Engineer: A tryptophan near the start of the target's chain stands out at this site, among strands and loops rich in lysine and glutamate. The target is the nitrite reductase (NADH) small subunit/3-phenylpropionate/trans-cinnamate dioxygenase ferredoxin subunit from Sphingobacterium, and the binder is a nanobody.

The target sequence is MEWHKVPVKIDESRNYVKALHVAGKKLCLISENGVISVTSSRCPHAGADLTKGWCEGGKLICPFHRHRFNIETGAGDEQQHNYIRVYPLKKENGDYYIGIDKSLWNKIFG

The starting nanobody is EVQLVESGGGVVQPGGSLRLSCVASRILSEYSRIAWYRQTPGNQRDWLATIYYDGSASYADSVKGRFTVSRDNAKNTVYLQMNSLRPEDTALYYCRDLLSSYWGQGTLVTVSS

Here is the predicted structure of the unmutated complex.
């Protein structure tokens, strides 16, 4: 697990879905009713950009086909049989960090 | 799953103060985010504040400046200090570890003149 500093301030007092660029990745930053979540940005159904979606009832809604994902677990609704990745988040010395596992490719080529 | 037990609710006059406690069933993870919510009948639970393991905290606009969250990691306990209470603060108050799906029974706060 490698911890990468989030380069922006996270506002927990507002609801939003937006893009987050960290460690060379485009990720999805979500805030809803006090829950902060960082997820993968591509919908596994058709590759839509989840950062253009919205959140309601604790679910991130894909803008293309309305697939729904739990923002805490990443699990899709039962009939979807899919999921998105949720990244670990911590706060340390006033800064936010996300946890990213080394990819197999980084281990091989690094 | 971490379970949290709320306590310290009661009846208080407008303008009064009250401190709620939130005791965890096991040692909280260094990744824990402990949040306070409140709920009135027929409504969703509303977020009030979150505290991180390092003691830093954030607040909803509705309670900023009146409520303070703190934690004692050695006692596995989180506190919510509520000052300048108003009748609209009357609610069932919950604390939750955001790593867990557990909801306790809550503790009732009644603010009445």
């Amino acid at each position: 697990m490698e911890w990468h500093k989030v380069p922006v301030k996270i506002d927990e007092s507002r609801n939003y879905v937006k893009a987050l660029h960290v460690a060379g990745k485009k990720l999805c930053l979500i805030s809803e009713n006090g829950v902060i979540s960082v997820t993968s940005s591509r919908c596994p159904h058709a590759g839509a950009d989840l950062t253009k979606g919205w959140c309601e009832g604790g679910k991130l809604i894909c803008p293309f086909h309305r697939h729904r994902f739990n923002i805490e677990t990443g699990a899709g609704d039962e009939q979807q049989h899919n999921y998105i990745r949720v990244y670990p988040l911590k706060k340390e010395n006033g800064d936010y960090y996300i946890g990213i596992d080394k990819s197999l490719w980084n281990k091989i080529f690094g | 799953e971490v379970q949290l037990v709320e306590s310290g609710g009661g009846v208080v006059q407008p303008g009064g103060s009250l401190r709620l406690s939130c005791v965890a069933s096991r040692i909280l993870s260094e990744y824990s985010r402990i949040a306070w919510y409140r709920q009135t009948p027929g409504n969703q639970r509303d977020w009030l504040a979150t505290i991180y393991y390092d003691g830093s905290a954030s607040y909803a606009d509705s309670v900023k400046g009146r409520f303070t969250v703190s934690r004692d990691n050695a006692k596995n306990t989180v506190y919510l200090q509520m000052n300048s209470l108003r009748p609209e603060d009357t609610a069932l108050y919950y604390c939750r570890d955001l790593l867990s799906s557990y909801w306790g029974q809550g503790t009732l706060v009644t603010v009445s003149s």

Analyst: Every structure and binding outcome here is predicted by a model, and none is measured in an assay. Numbering runs sequentially along each chain, with no antibody scheme. Each candidate carries mutations in the template, the best binder so far, and is compared with it.

Engineer: Does the Y52L candidate still hold onto the target as well as the starting design?

Analyst: No, it is predicted to hold far less well. Y52, in CDR2, hydrogen bonds to the target's E12 and rests against E12, K91 and Y96. With leucine, the model cannot place the binder reliably. Losing both the broad ring and its hydrogen-bond donor is the likely cause. The template stays.

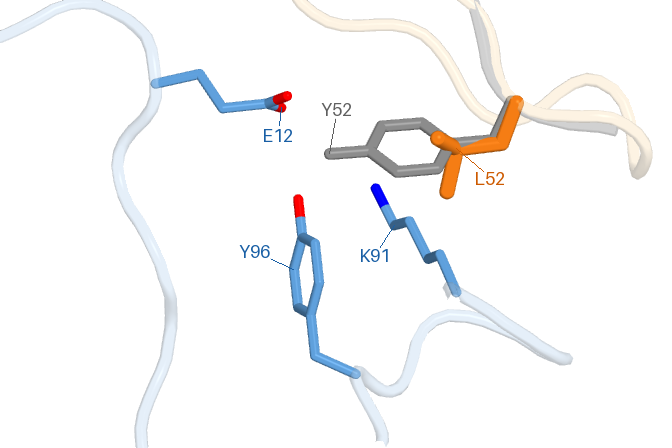
Y52L laid onto the template's pose near E12, K91 and Y96, with the old side chain gray, the new one orange and target residues blue. Only one of the repeated predictions is pictured each time, with dashes for its possible hydrogen bonds; the text follows the consensus of the predictions, so the two can differ.

Engineer: Compared with the template, do Y31I, D54Y and Y59F together improve binding?

Analyst: No, predicted binding is about on a par, though the binder sits differently. In CDR1, I31 gives up the tyrosine's contacts with the target's W3 and K90. In CDR2, F59 loses a faint touch on target S13. Position 54 leaves the backbone of target N93 and instead hydrogen bonds to the target's E32, N33 and E72, also lying against V35, G57 and G58. The new contacts may offset the lost ones, and the template is unchanged.

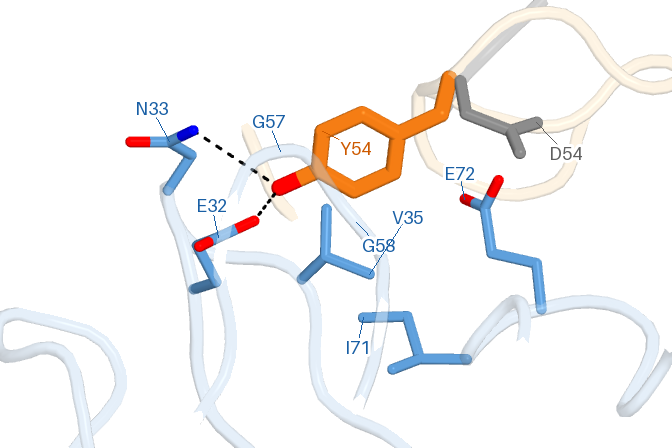
D54Y with the old binder laid onto the new pose, near target E32, N33, V35 and E72.

Engineer: Do Y52W and D54E reduce binding?

Analyst: No, they increase predicted binding greatly. W52 keeps the hydrogen bond to target E12 and the tyrosine's other contacts, and extends to L89 and K90. An indole offers an NH donor and a wider face, which plausibly suits leucine and the hydrocarbon stems of lysines. E54 trades the bond to target N93's backbone for contact with K91. This pair alone cannot divide the credit, and both mutations enter the template.

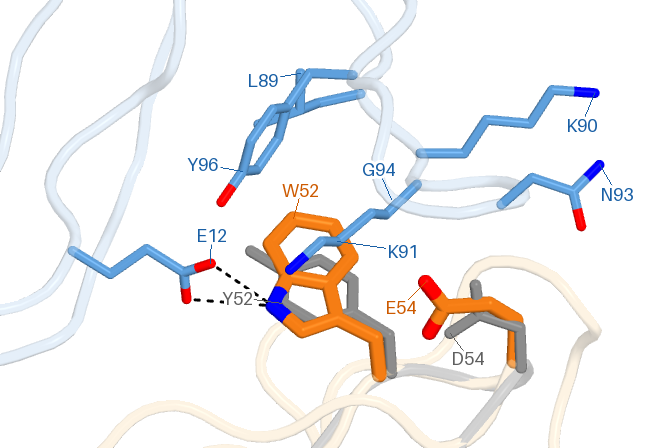
Y52W and D54E beside target E12, L89, K90, K91, N93 and Y96.

Engineer: With W52G, S56G and R96Y, does the binder hold on as well as before?

Analyst: No, its modelled hold is much weaker, and no dependable pose emerges. The glycines remove the indole and S56's hydrogen bond to target K91. In CDR3, tyrosine cannot replace R96's salt bridge to target E72. Any of these losses could contribute, and none is carried forward.

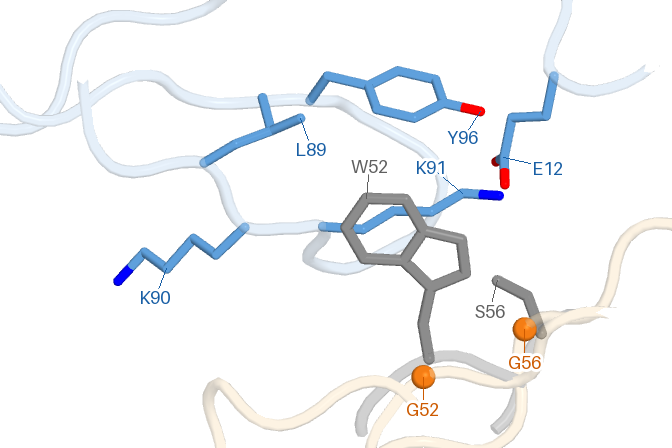
W52G and S56G laid onto the template's pose near target E12, L89, K90, K91 and Y96.

Engineer: Is W52Y alone an improvement on the template?

Analyst: No, predicted binding declines sharply. Tyrosine still hydrogen bonds to target E12 but no longer packs against it or reaches L89. The binder's Y31 also loses target K90, and its S56 loses the bond to K91. Since E54 is still present, this isolates the tryptophan's value: its larger ring seems to seat the neighbouring residues too. W52 stays.

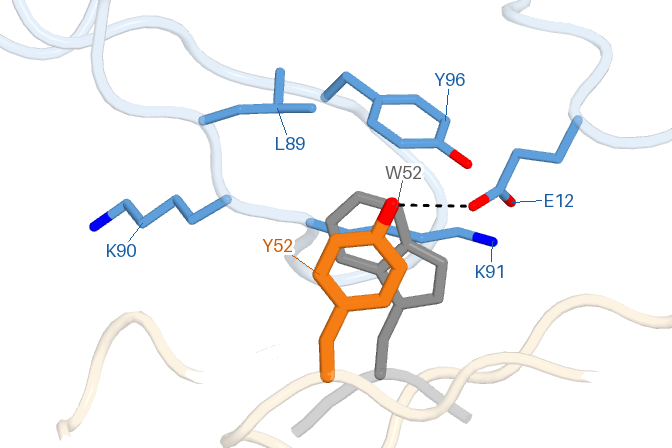
W52Y among target E12, L89, K90, K91 and Y96.

Engineer: Do S29D, W52Y and E54D reduce binding?

Analyst: Yes, the predicted reduction is large. Position 29, in CDR1, has no lasting contact either way. Y52 hydrogen bonds to the target's E12 and Y96 but misses L89 and K90. D54 regains the backbone of target N93, while the binder's S56 loses its bond to K91. The added hydrogen bonds apparently cannot make up for the indole's coverage, so the template stands.

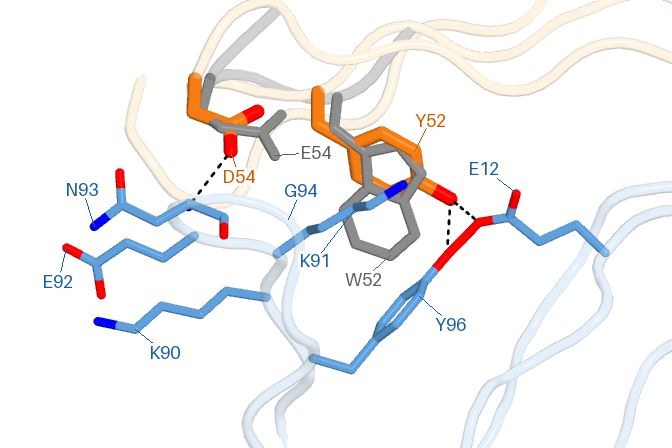
W52Y and E54D near target E12, K90, K91, N93 and Y96.

Engineer: Does a candidate with E54Y, S56D and S101G hold on as well as before?

Analyst: Yes, and it is predicted to hold better. Position 54 shifts from target K91 to E92. In place of serine's bond to K91, D56 nestles against K91 and N93 and hydrogen bonds to the backbone of N93 and G94. A short carboxylate is a good acceptor for a loop's backbone NH groups, which may explain the fit. G101, in CDR3, only grazes target E72, and the binder's Y31 loses K90. No single mutation can claim the gain, and all three join the template.

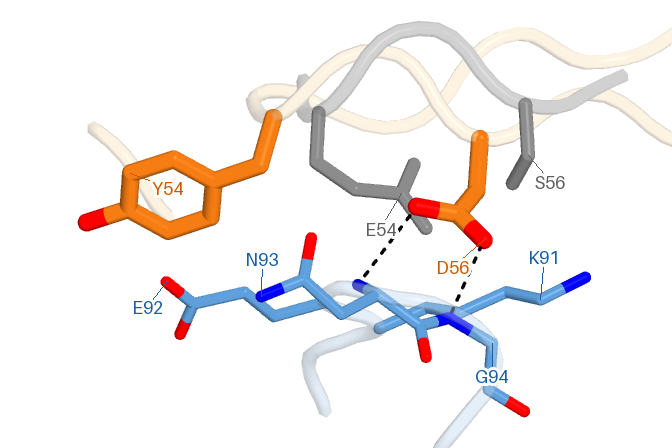
S56D and E54Y beside target K91, E92, N93 and G94.

Engineer: Against that template, do Y31E, R33W and D56S improve binding?

Analyst: No, computed binding falls steeply, and the binder's placement becomes uncertain. In the template, Y31 leans on target W3, the binder's R33 in CDR1 hydrogen bonds to target I36's backbone, and D56 holds the loop at N93 and G94. All three contacts are disturbed at once, so the blame cannot be assigned. The template is kept.

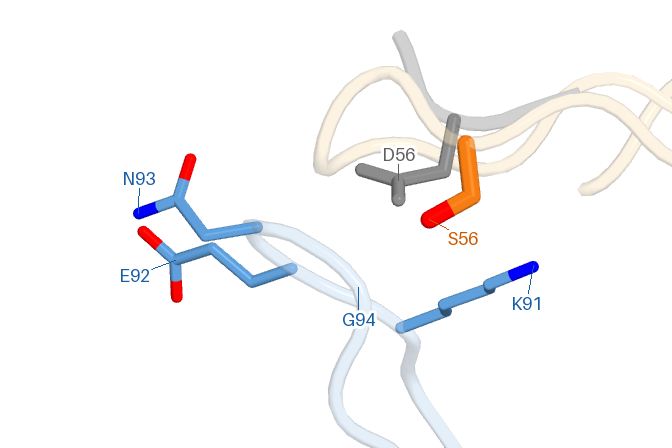
D56S laid onto the template's pose near target K91, E92, N93 and G94.

Engineer: Does S58Y reduce binding?

Analyst: Yes, by a wide margin in the prediction, which settles on no trustworthy pose. S58, in CDR2, sits against target E12 and hydrogen bonds to it. Tyrosine also has a hydroxyl, but carries it much farther out on a bulky ring, probably too far for this close contact. S58 stays.

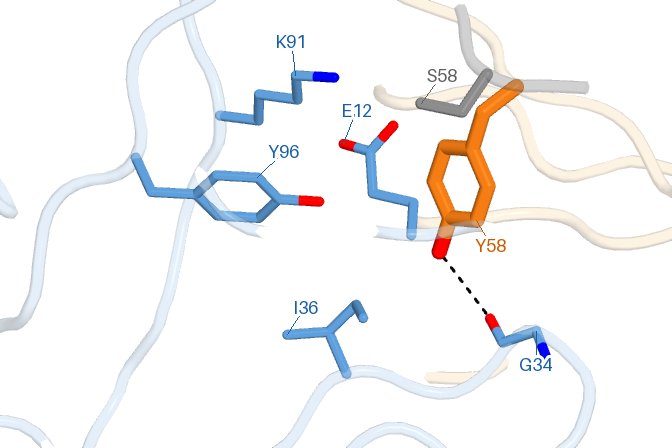
S58Y near target E12, G34, I36, K91 and Y96.

Engineer: Does the D56W candidate hold on as well as before?

Analyst: No, it is expected to hold far less well, and the model finds no convincing arrangement. Tryptophan removes the carboxylate that bonds to the backbone of target N93 and G94, and may crowd that loop and K91. D56 is retained.

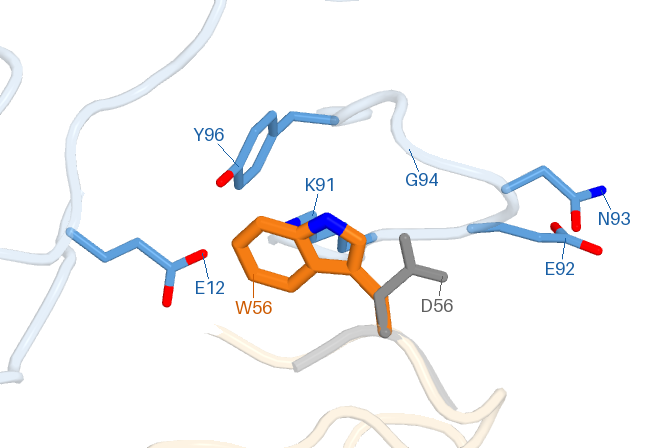
D56W laid onto the template's pose near target K91, E92, N93 and G94.

Engineer: Compared with the template, does Y31L improve binding?

Analyst: Yes, predicted binding improves. Both tyrosine and leucine pack against the target's W3, so the contacts alone do not explain the gain. Leucine may simply fit that indole more comfortably. L31 goes into the template.

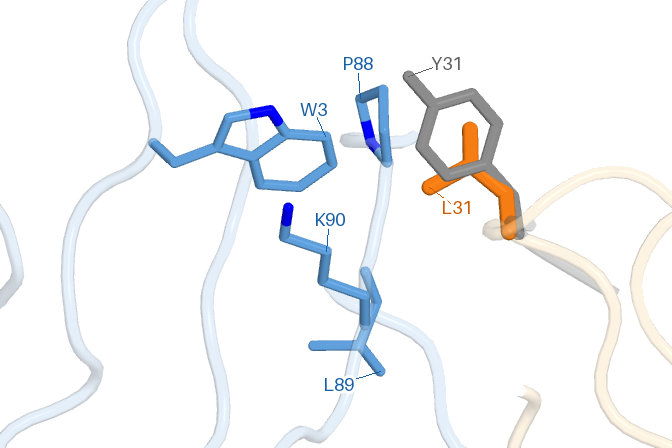
Y31L beside target W3, P88, L89 and K90.

Engineer: Does D56G reduce binding?

Analyst: Yes, it greatly reduces modelled binding. In this template, D56 touches target K91 and bonds to the backbone of N93 and G94, whereas glycine keeps no stable contact. Since glycine adds no bulk, the result suggests that aspartate's own interactions matter, though a more flexible CDR2 could also contribute. The aspartate stays.

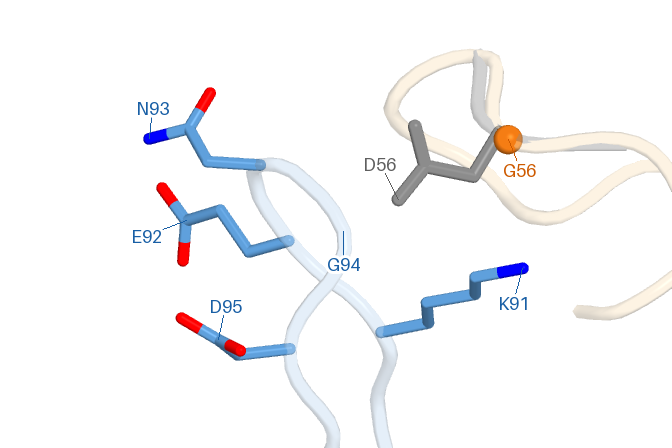
D56G near target K91, E92, N93 and G94.

Engineer: With L31V, W52Y and Y54E, does the binder hold on as well as before?

Analyst: No, it is predicted to hold less well. V31 still meets target W3. Y52 keeps its bond to target E12 but loses L89 and Y96, and E54 puts a negative charge close to target E92. Elsewhere, the binder's R33 gains contact with L89, its D56 with E92, and its A57 a backbone hydrogen bond to K91. The smaller ring and charge repulsion may outweigh those gains. The template is unchanged.

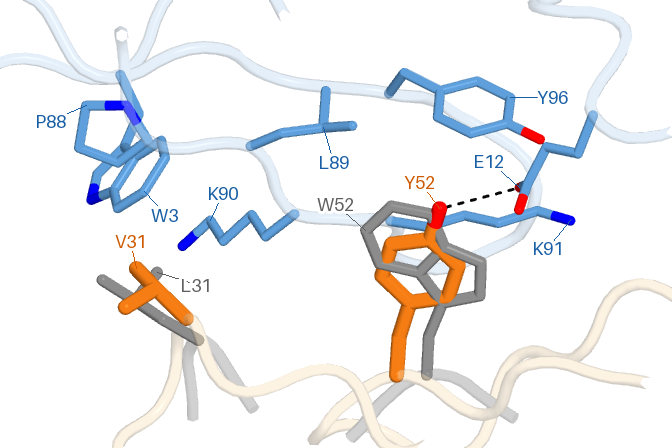
W52Y and L31V near target W3, E12, L89, K90, K91 and Y96.

Engineer: Do E30V, D56S and S58L improve on the template?

Analyst: No, predicted binding declines heavily, and the binder moves to another pose. The template's E30, in CDR1, forms a salt bridge with target K90, while V30 lies against target G34. S56 leaves the N93 loop and only brushes the target's N70 and T73, and L58 loses target E12 with no steady replacement. Removing three polar anchors together probably lets the binder drift. None of these mutations is kept.

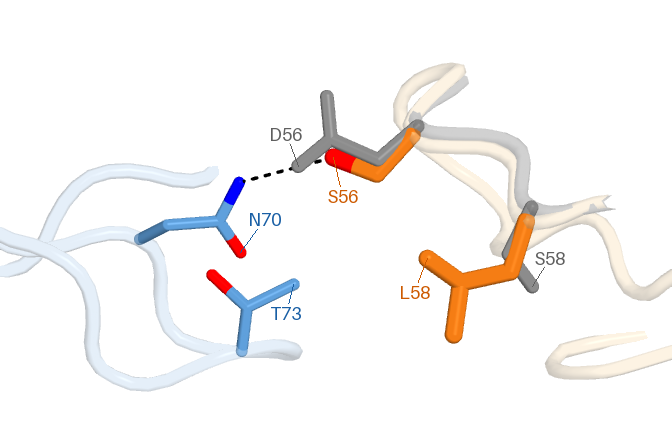
D56S and S58L with the old binder laid onto the new pose, near target N70 and T73.

Engineer: Does E30Y by itself reduce binding?

Analyst: Yes, it reduces computed binding. Tyrosine gives up the salt bridge to target K90 and packs against W3 instead. The charge pair appears to be worth more here than another ring contact, so E30 stays.

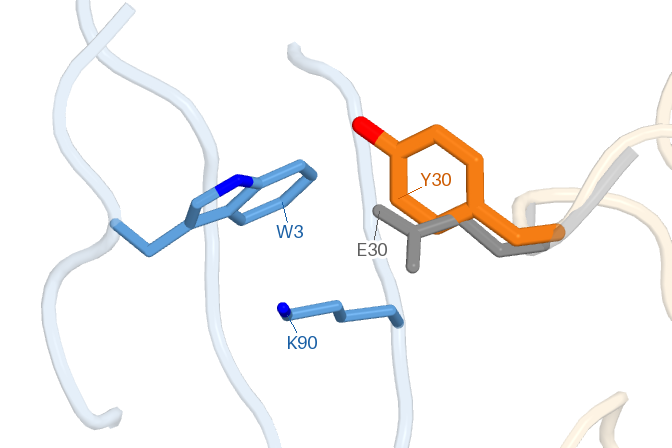
E30Y beside target W3 and K90.

Engineer: Does the candidate with S58R and L98I hold on as well as before?

Analyst: No, its predicted hold is far weaker, with no reliable pose. Arginine could in principle pair with target E12, but it may be too long for serine's place and could come near the positive K91. L98, in CDR3, only skims the target's G34, V35 and E72. That makes position 58 the likelier cause, although the mutations are not separated. The template stands.

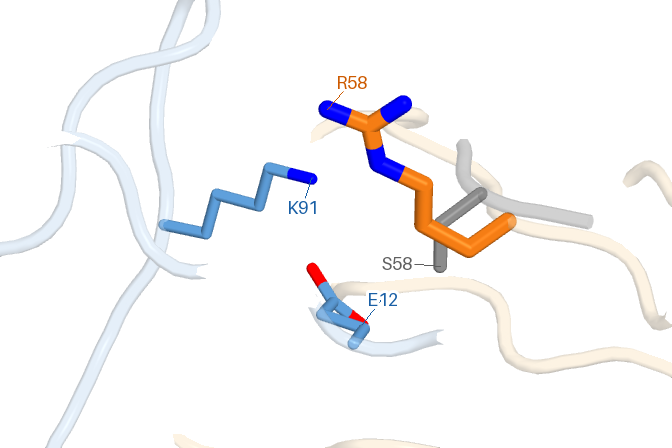
S58R near target E12 and K91.

Engineer: Compared with the template, do E30M and W52D improve binding?

Analyst: No, modelled binding drops a long way, and the pose is left in doubt. Methionine cannot form the salt bridge to target K90. Aspartate removes the indole's broad contact and brings a negative charge toward target E12, where there was a hydrogen-bond donor. Both changes plausibly hurt, and neither is adopted.

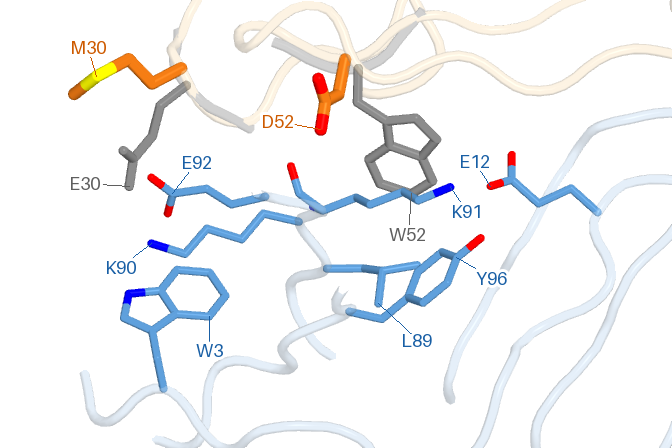
W52D and E30M laid onto the template's pose near target W3, E12, L89, K90, K91 and Y96.

Engineer: Which design comes out best overall?

Analyst: The template carrying Y31L, Y52W, D54Y, S56D and S101G. It is predicted to bind far better than the starting nanobody, and its modelled interface is confident.

Its sequence is EVQLVESGGGVVQPGGSLRLSCVASRILSELSRIAWYRQTPGNQRDWLATIWYYGDASYADSVKGRFTVSRDNAKNTVYLQMNSLRPEDTALYYCRDLLSGYWGQGTLVTVSS

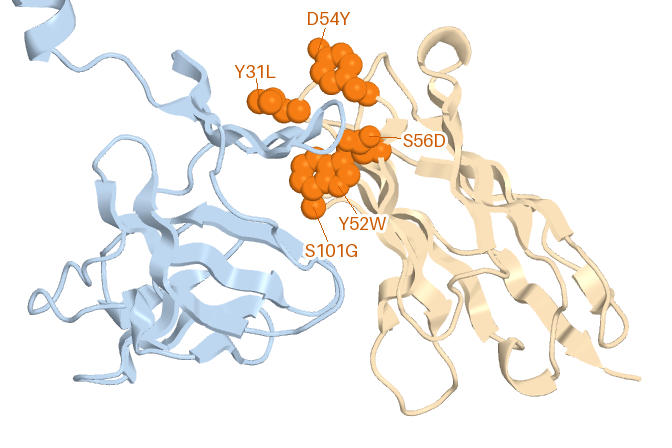
The whole final complex, with the target pale blue, the binder pale orange and side chains that differ from the start as orange spheres.

Engineer: What does this target want from a binder?

Analyst: The predictions favor a closely fitted CDR2. Position 52 needs tryptophan, donating a hydrogen bond to target E12 while covering L89, K90, K91 and Y96. Position 58 suits a small serine that also bonds to E12, and position 56 an aspartate for the backbone of target N93 and G94. Tyrosine at 54 rests on target E92, though its own contribution is not isolated. In CDR1, the predictions favor glutamate at 30 for target K90 and leucine at 31 for W3.

The binder's framework residues Y37, R45 and W47 gather around target N33, with W47 also covering E12, S13 and G34, but they are never varied. Its R33 bonds to target I36's backbone and its R96 pairs with E72, and these two change only alongside other mutations.

The predictions argue against a smaller side chain at 52, bulk at 58, glycine or tryptophan at 56, and giving up the charge at 30. Less firmly, they disfavor an acid at 54 when it sits next to the target's E92.